Side-chain chemistry at an antibody interface with a PTS subunit IIA

The target was subunit IIA of a PTS lactose/cellobiose transporter from the Terrabacteria group. Its site lay on helices and mixed hydrophobic, small and charged residues. The binder was an antibody Fv, numbered sequentially along each chain. All structures and binding effects described here were computed, not measured.

Target sequence: MTDEEMELTCFSLITAAGAAKSLYMQAAQEASNGNFDAAEKCIKDADEALIKGHAPHTEMIQKEAAGEHTPISILLVHAEDQMVSTETFKVMAQQAIALYRRIHALEAKLGEDGSPC

Starting binder: VH: DVQLQESGPSLVKPSQTLSLTCSVTGDSISNDYWSWIRKFPGNRLEYMGYVSFADRTYYNPSLKSRISITRDTSKNQYYLDLNSVTTEDTATYYCANLDNAYWGQGTLVTVSA VL: DIVLTQSPATLSVTPGNSVSLSCRASQSIGIYLHWYQQKSHESPRLLIKYASIRESGIPSRFRGRGRGTRFRLSINSVETEDFGMYFCQQLYIPLLTFGGGTKLEIK

In silico complex, binder last:
Amino acid sequence: MTDEEMELTCFSLITAAGAAKSLYMQAAQEASNGNFDAAEKCIKDADEALIKGHAPHTEMIQKEAAGEHTPISILLVHAEDQMVSTETFKVMAQQAIALYRRIHALEAKLGEDGSPC
Amino acid sequence: DVQLQESGPSLVKPSQTLSLTCSVTGDSISNDYWSWIRKFPGNRLEYMGYVSFADRTYYNPSLKSRISITRDTSKNQYYLDLNSVTTEDTATYYCANLDNAYWGQGTLVTVSA
Amino acid sequence: DIVLTQSPATLSVTPGNSVSLSCRASQSIGIYLHWYQQKSHESPRLLIKYASIRESGIPSRFRGRGRGTRFRLSINSVETEDFGMYFCQQLYIPLLTFGGGTKLEIK
Repeated sequence: MTDEEMELTCFSLITAAGAAKSLYMQAAQEASNGNFDAAEKCIKDADEALIKGHAPHTEMIQKEAAGEHTPISILLVHAEDQMVSTETFKVMAQQAIALYRRIHALEAKLGEDGSPC
Repeated sequence: DVQLQESGPSLVKPSQTLSLTCSVTGDSISNDYWSWIRKFPGNRLEYMGYVSFADRTYYNPSLKSRISITRDTSKNQYYLDLNSVTTEDTATYYCANLDNAYWGQGTLVTVSA
Repeated sequence: DIVLTQSPATLSVTPGNSVSLSCRASQSIGIYLHWYQQKSHESPRLLIKYASIRESGIPSRFRGRGRGTRFRLSINSVETEDFGMYFCQQLYIPLLTFGGGTKLEIK
């Protein structure tokens, strides 16, 4: 039973991280196309996906702090690694949005027609 | 290019074990979740279970007493064993990765006396 | 089990027209829903992941939307190669489940 709860928790963390990473990457793509409102929506949706994945993880940490030992496994280490890496994707997506806003503004000043995107 | 290919017998007798192999090329099975899915006559899809990169498994509760999914990373293959089959296990069997971006072509397995 | 209910079961359309397919989940699954196309004698093909993200190589006429319990797949200006079966699939819990499918056929 505890092992099954661990598998479900790790599955939830890994899939939440996958969804968030996909949405952060989509946000950068929307920004490159000049769709900044859509890019910000992707950021919010990615953040929401992470919050829903964090609740089972927080519960597991609280149990460990209360003296309920969680066996360490490669599955758990991978799930933690995936969650940590999504913060990197978030920061990179936010930087990409900021850069594309500057690029879009500069292109408007140059009077460019025919968006490359 | 990631490719998945199912192999095994196309005909199995009732009460025997259905055994299939999925051969993966272009990616390592050490890195993902690897699934078996079957499609019954009438187009109903059923997820059977997975084996993970950590050799942990999850099985559909309806199959849990009969199913085993294993892997051999040195051959880059993973396997389905379904025990005590009946004619109701006749289906097209697919291997796929967890997010189902990559599927094998499928293999029809008929369970018949 | 999370049950996915697809409607309609069959949808007849003249090429060039647009359609919308429905998938309803028995409980909230967030954005954890994929859409597949399966043509005769072919394996399922992933079209849309996480409710709204097109898989690489999927034409922009395919669009997914929805969250929670209600999801839709839209196909703008249906082309002849689009005819076939469409399935939704949830990955919110490890027991992955599929909808019963919608058959898209020529009118």

Each mutant was compared with the parent sequence, meaning the best design up to that point. Below, binder positions are labelled heavy-chain or light-chain, and the residues they contacted belong to the target.

The first mutant combined heavy-chain S52N with light-chain Y92D. Heavy-chain Ser52 had no steady contact, and light-chain Tyr92 only grazed Phe11. The mutant was predicted to bind better, and both substitutions were kept. The asparagine brushed Glu7 and Leu75, while the aspartate formed a salt bridge and a backbone hydrogen bond with Lys52. Charge pairing plausibly helped, although the substitutions came together and heavy-chain Arg56 lost its salt bridge to Glu7 in this model.

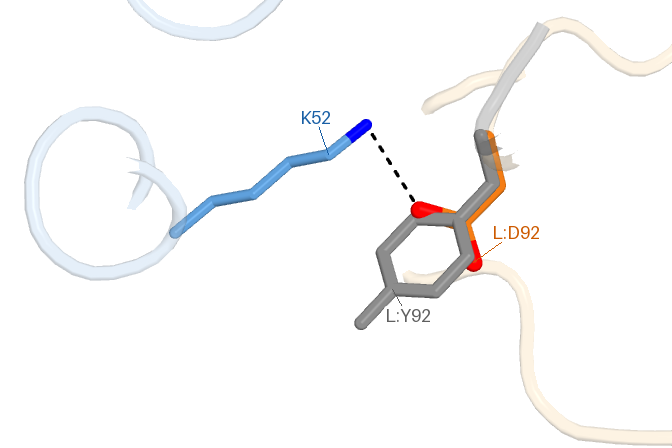
Light-chain Y92D beside target Lys52, with the old side chain gray, the new one orange and target residues blue. In every panel, a dashed line is a polar contact in that particular model; only those that persist from model to model count as bonds in the text.

Light-chain Y32F removed the hydroxyl from a tyrosine that lay against Thr15, Ala19 and Lys52 and hydrogen-bonded to the Ala49 backbone. Predicted affinity climbed, and the substitution was carried forward. The phenylalanine rested on Ala16, Ala19 and Lys52. The hydrogen bond was evidently dispensable, perhaps because a nonpolar ring suited this alanine-rich surface.

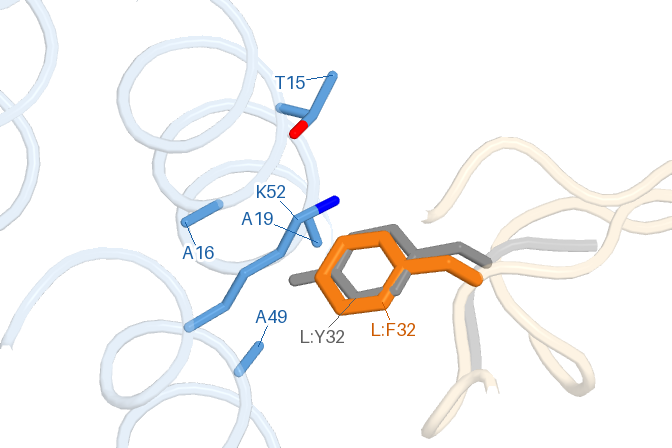
Light-chain Y32F with target Thr15, Ala16, Ala19, Ala49 and Lys52.

Heavy-chain Y33M/N52F replaced a tyrosine lying on Phe11 and Ile14, and the asparagine near Glu7 and Leu75. The modelled interface became weaker. The new phenylalanine reached Leu75 and His78, but the methionine only skimmed Ile14, and heavy-chain Tyr50 and Phe53 lost contacts. Moving the aromatic ring may have disturbed the packing around it.

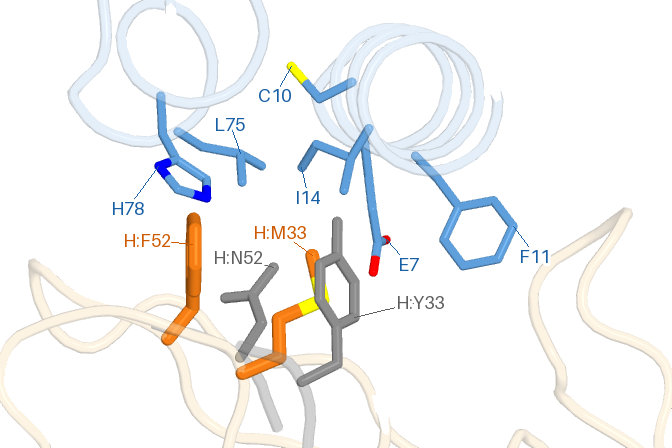
Heavy-chain Y33M/N52F with target Glu7, Cys10, Phe11, Ile14, Leu75 and His78.

Heavy-chain N31S/D99E changed residues without steady target contacts, while light-chain D92Y replaced the partner of Lys52. The computed affinity went down. The heavy-chain positions stayed out of contact, and the tyrosine retained the backbone hydrogen bond and leaned on Lys52. Losing the salt bridge was a likely cost, though heavy-chain contacts with Phe11 and Ile14 also lapsed.

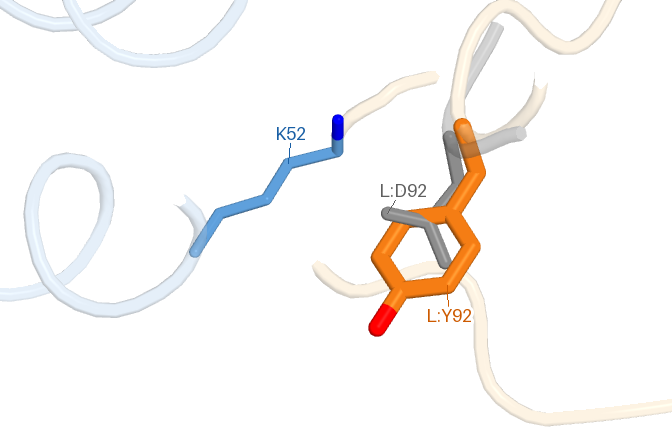
Light-chain D92Y beside target Lys52.

In light-chain I53V/I93T/L96M, the first isoleucine had touched Ser22 and Leu23, and the other two residues had grazed Phe11. This mutant was expected to bind better and became the parent sequence. The valine added Gln26 to its contacts, the threonine remained marginal, and the methionine settled against Phe11. A flexible side chain may have fitted that ring more closely, but no substitution was tested alone.

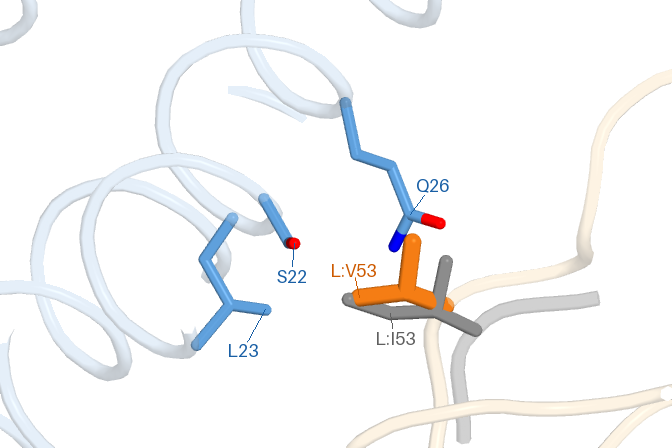
Light-chain I53V with target Ser22, Leu23 and Gln26.

Light-chain Y50R/S52N replaced a tyrosine covering Gly18, Ala19 and Ser22, and a serine at the edge of Leu23 and Gln26. The mutant was predicted to bind far worse. The asparagine hydrogen-bonded to Asp45, but the arginine retained only Ala19, and light-chain Val53 left Ser22. Small residues leave a helix surface exposed, and a flat ring probably covered it better than a flexible, charged chain.

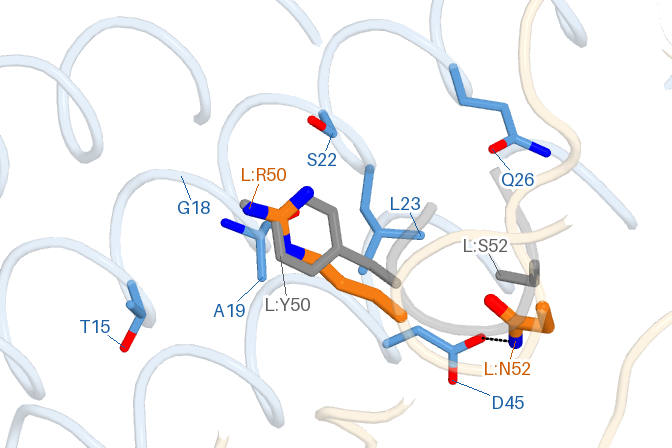
Light-chain Y50R/S52N with target Thr15, Gly18, Ala19, Ser22, Leu23, Gln26 and Asp45.

Heavy-chain N52S and light-chain I31V shortened two peripheral residues, the first near Glu7 and Leu75, the second near Ala19, Leu23 and Ala49. With these substitutions, predicted affinity slipped. The serine made no steady contact, the valine no longer reached Ala19, and heavy-chain Ala54 lost Leu75. Even light contacts may therefore have contributed.

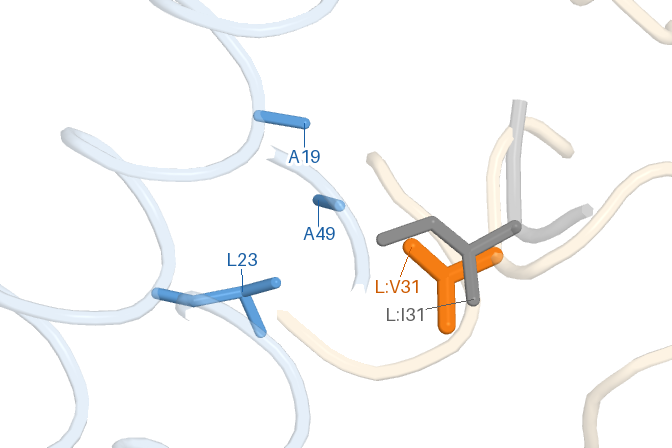
Light-chain I31V with target Ala19, Leu23 and Ala49.

Heavy-chain F53G removed a ring set against Ile14, Ile74, Leu75 and His78, and light-chain D92T removed the charge facing Lys52. The computed interface weakened. The glycine had no steady contact, the threonine merely brushed Phe11, and heavy-chain Arg56 lost the Glu7 salt bridge present in the parent sequence. New contacts from heavy-chain Asn31 and Tyr33 apparently could not compensate.

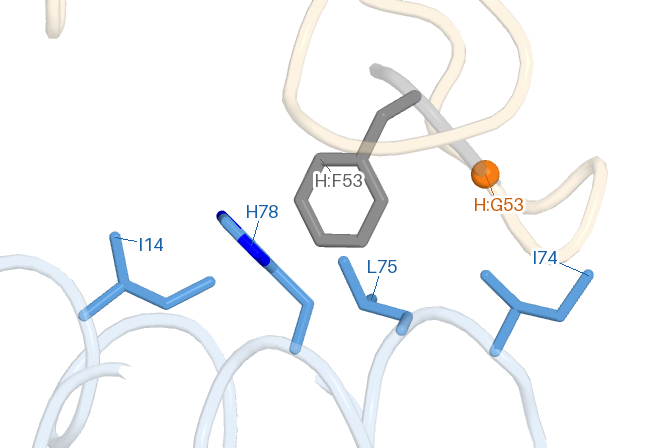
Heavy-chain F53G with target Ile14, Ile74, Leu75 and His78.

Light-chain S52G/D92A/P94Y altered the serine near Leu23 and Gln26, the aspartate paired with Lys52, and a proline resting on Leu8 and Phe11. The affinity prediction fell. The tyrosine kept the proline's contacts, added Glu7 and hydrogen-bonded to Glu4, while the glycine grazed Gln26. However, both the alanine and light-chain Phe32 were out of contact with Lys52, which may have outweighed those gains.

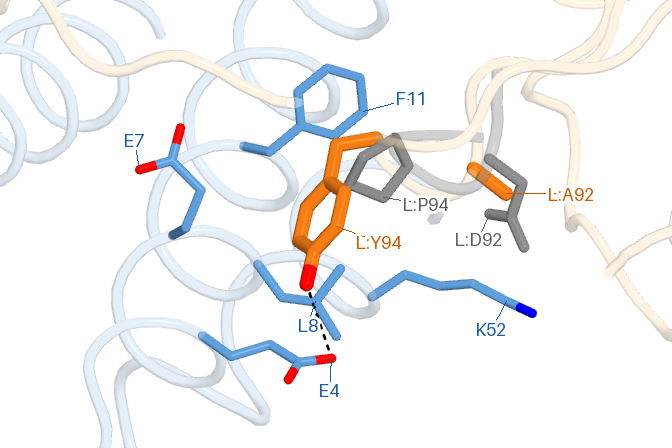
Light-chain P94Y and D92A with target Glu4, Glu7, Leu8, Phe11 and Lys52.

Light-chain F32Q/L91W/P94I replaced the ring now spanning Thr15, Ala16, Ala19 and Lys52, a leucine loosely touching Phe11, Thr15 and Lys52, and the proline on Leu8 and Phe11. Predicted binding was much worse. The tryptophan met Phe11 and the isoleucine preserved the proline's contacts, but the glutamine offered only a hydrogen bond to the Thr15 backbone. Lost ring packing was a likely cause, and the bulky tryptophan may explain why heavy-chain aromatics also lost contacts.

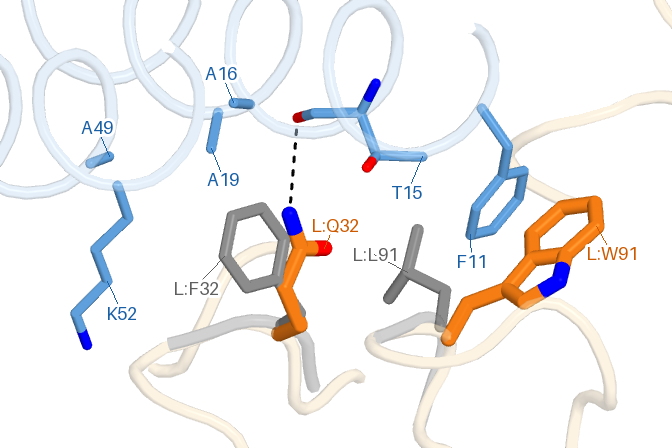
Light-chain F32Q/L91W with target Phe11, Thr15, Ala16, Ala19, Ala49 and Lys52.

Light-chain Y50S/L91Q/D92M exchanged the tyrosine over Gly18, Ala19 and Ser22, the same loosely placed leucine, and the aspartate at Lys52. This mutant was also predicted to bind far worse. The glutamine contacted Thr15, but the serine scarcely reached Ala19 and the methionine only grazed Phe11. Giving up both ring coverage and the salt bridge could explain the size of the drop.

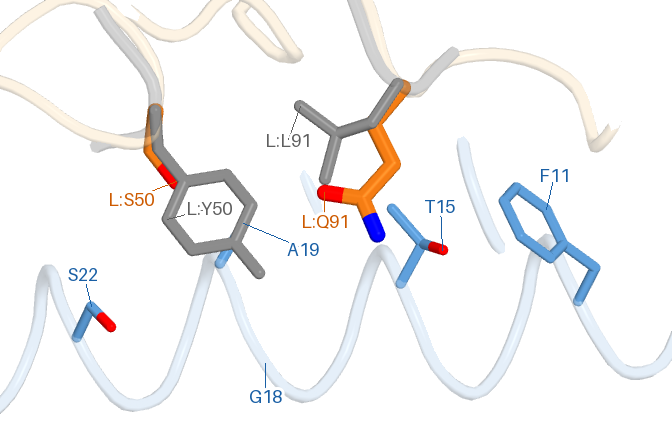
Light-chain Y50S/L91Q with target Phe11, Thr15, Gly18, Ala19 and Ser22.

Heavy-chain Y50I replaced a tyrosine that touched and hydrogen-bonded to Glu7, and light-chain F32I replaced the ring on Thr15, Ala16, Ala19 and Lys52. Modelled affinity declined. The heavy-chain isoleucine made no steady contact, the light-chain one just skimmed Thr15 and Ala19, and light-chain Asp92 lost its bonds to Lys52. Hydrophobicity without a ring's reach seemed insufficient, though the two effects could not be separated.

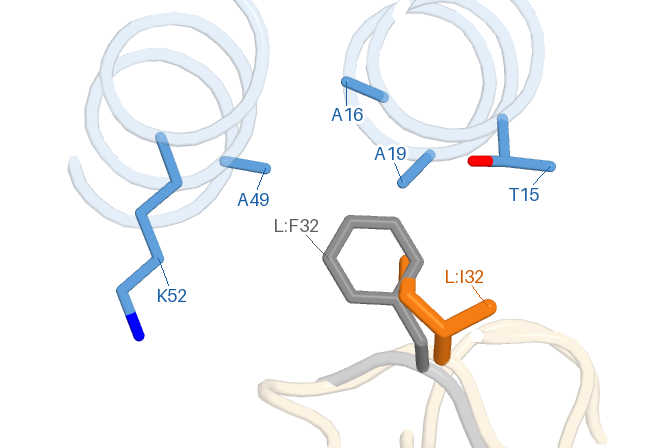
Light-chain F32I with target Thr15, Ala16, Ala19, Ala49 and Lys52.

Light-chain S52G, on its own, removed the serine side chain bordering Leu23 and Gln26. The predicted interface was about as strong as before, and the parent sequence was retained. The glycine still brushed Gln26. This suggested that the earlier loss with light-chain S52G/D92A/P94Y came from the other substitutions.

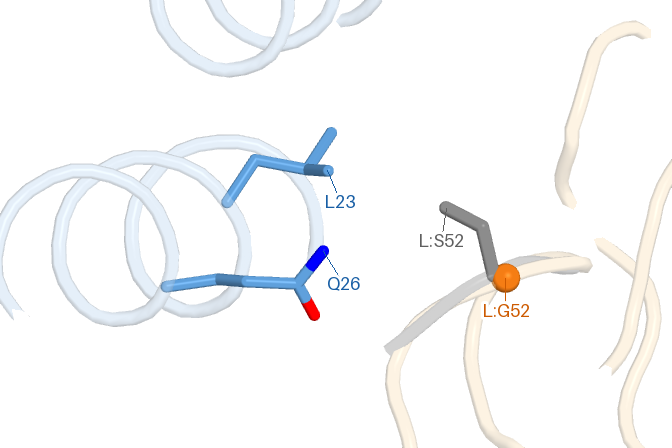
Light-chain S52G with target Leu23 and Gln26.

Heavy-chain Y33V shortened the residue on Phe11 and Ile14, while light-chain D92N neutralized the partner of Lys52. Computed affinity dropped. The valine had no steady contact, and the asparagine hydrogen-bonded to Lys52 without forming a salt bridge. An amide mimics the shape of aspartate but lacks its charge, so either that or the missing ring could have been responsible.

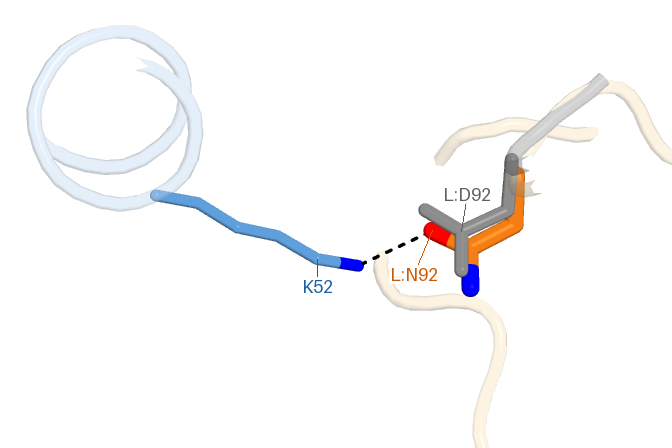
Light-chain D92N beside target Lys52.

Light-chain Y50T/S52N/D92L changed the tyrosine on Gly18, Ala19 and Ser22, the serine near Leu23 and Gln26, and the aspartate bound to Lys52. Binding was expected to be far worse. The threonine held only Ala19, the asparagine made glancing contacts, and the leucine lay against Lys52 with no charge to offer. Every large loss but one had involved replacing light-chain Tyr50, which pointed to that ring, although it was never changed alone.

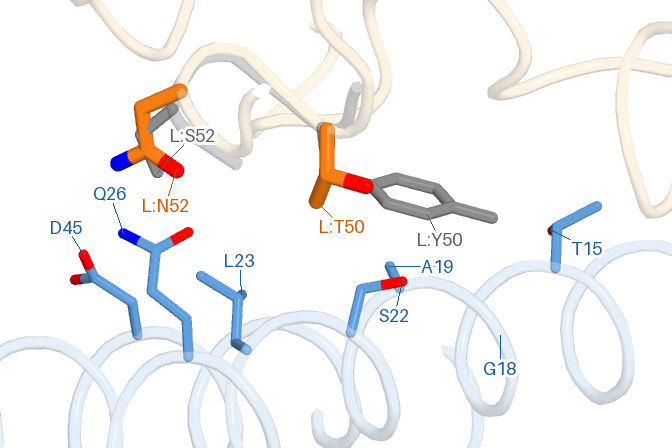
Light-chain Y50T/S52N with target Thr15, Gly18, Ala19, Ser22, Leu23, Gln26 and Asp45.

The best design carried heavy-chain S52N and light-chain Y32F/I53V/Y92D/I93T/L96M. It was predicted to bind far better than the starting binder, and its interface was modelled with confidence.

Final binder: VH: DVQLQESGPSLVKPSQTLSLTCSVTGDSISNDYWSWIRKFPGNRLEYMGYVNFADRTYYNPSLKSRISITRDTSKNQYYLDLNSVTTEDTATYYCANLDNAYWGQGTLVTVSA VL: DIVLTQSPATLSVTPGNSVSLSCRASQSIGIFLHWYQQKSHESPRLLIKYASVRESGIPSRFRGRGRGTRFRLSINSVETEDFGMYFCQQLDTPLMTFGGGTKLEIK

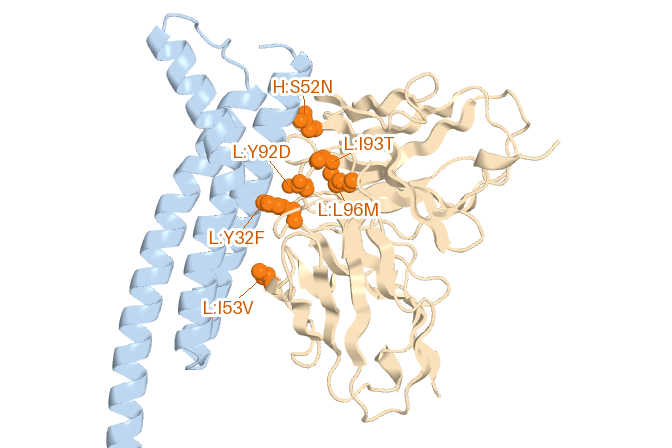
The final complex, with the target pale blue, the binder pale orange and side chains that differ from the start as orange spheres.

For this target, the predictions favored aromatic rings over the helix surfaces: light-chain Tyr50 on Gly18, Ala19 and Ser22, and light-chain Phe32 on Thr15, Ala16, Ala19 and Lys52. They also favored heavy-chain Tyr33 on Phe11 and Ile14, heavy-chain Phe53 on the patch around Leu75, and heavy-chain Tyr50 at Glu7. Nonpolar light-chain Pro94 and Met96 completed the packing around Phe11, and light-chain Val53 covered Leu23.

Charged target residues were met by opposite charges. Light-chain Asp92 paired with Lys52, heavy-chain Arg56 with Glu7, and light-chain Arg67 with Asp45 and Glu48, though neither arginine was varied. Light-chain position 52 tolerated glycine. The predictions argued against neutralizing light-chain Asp92 or trading the interface rings for aliphatic, polar or charged side chains, with the caution that those substitutions were always tested alongside others.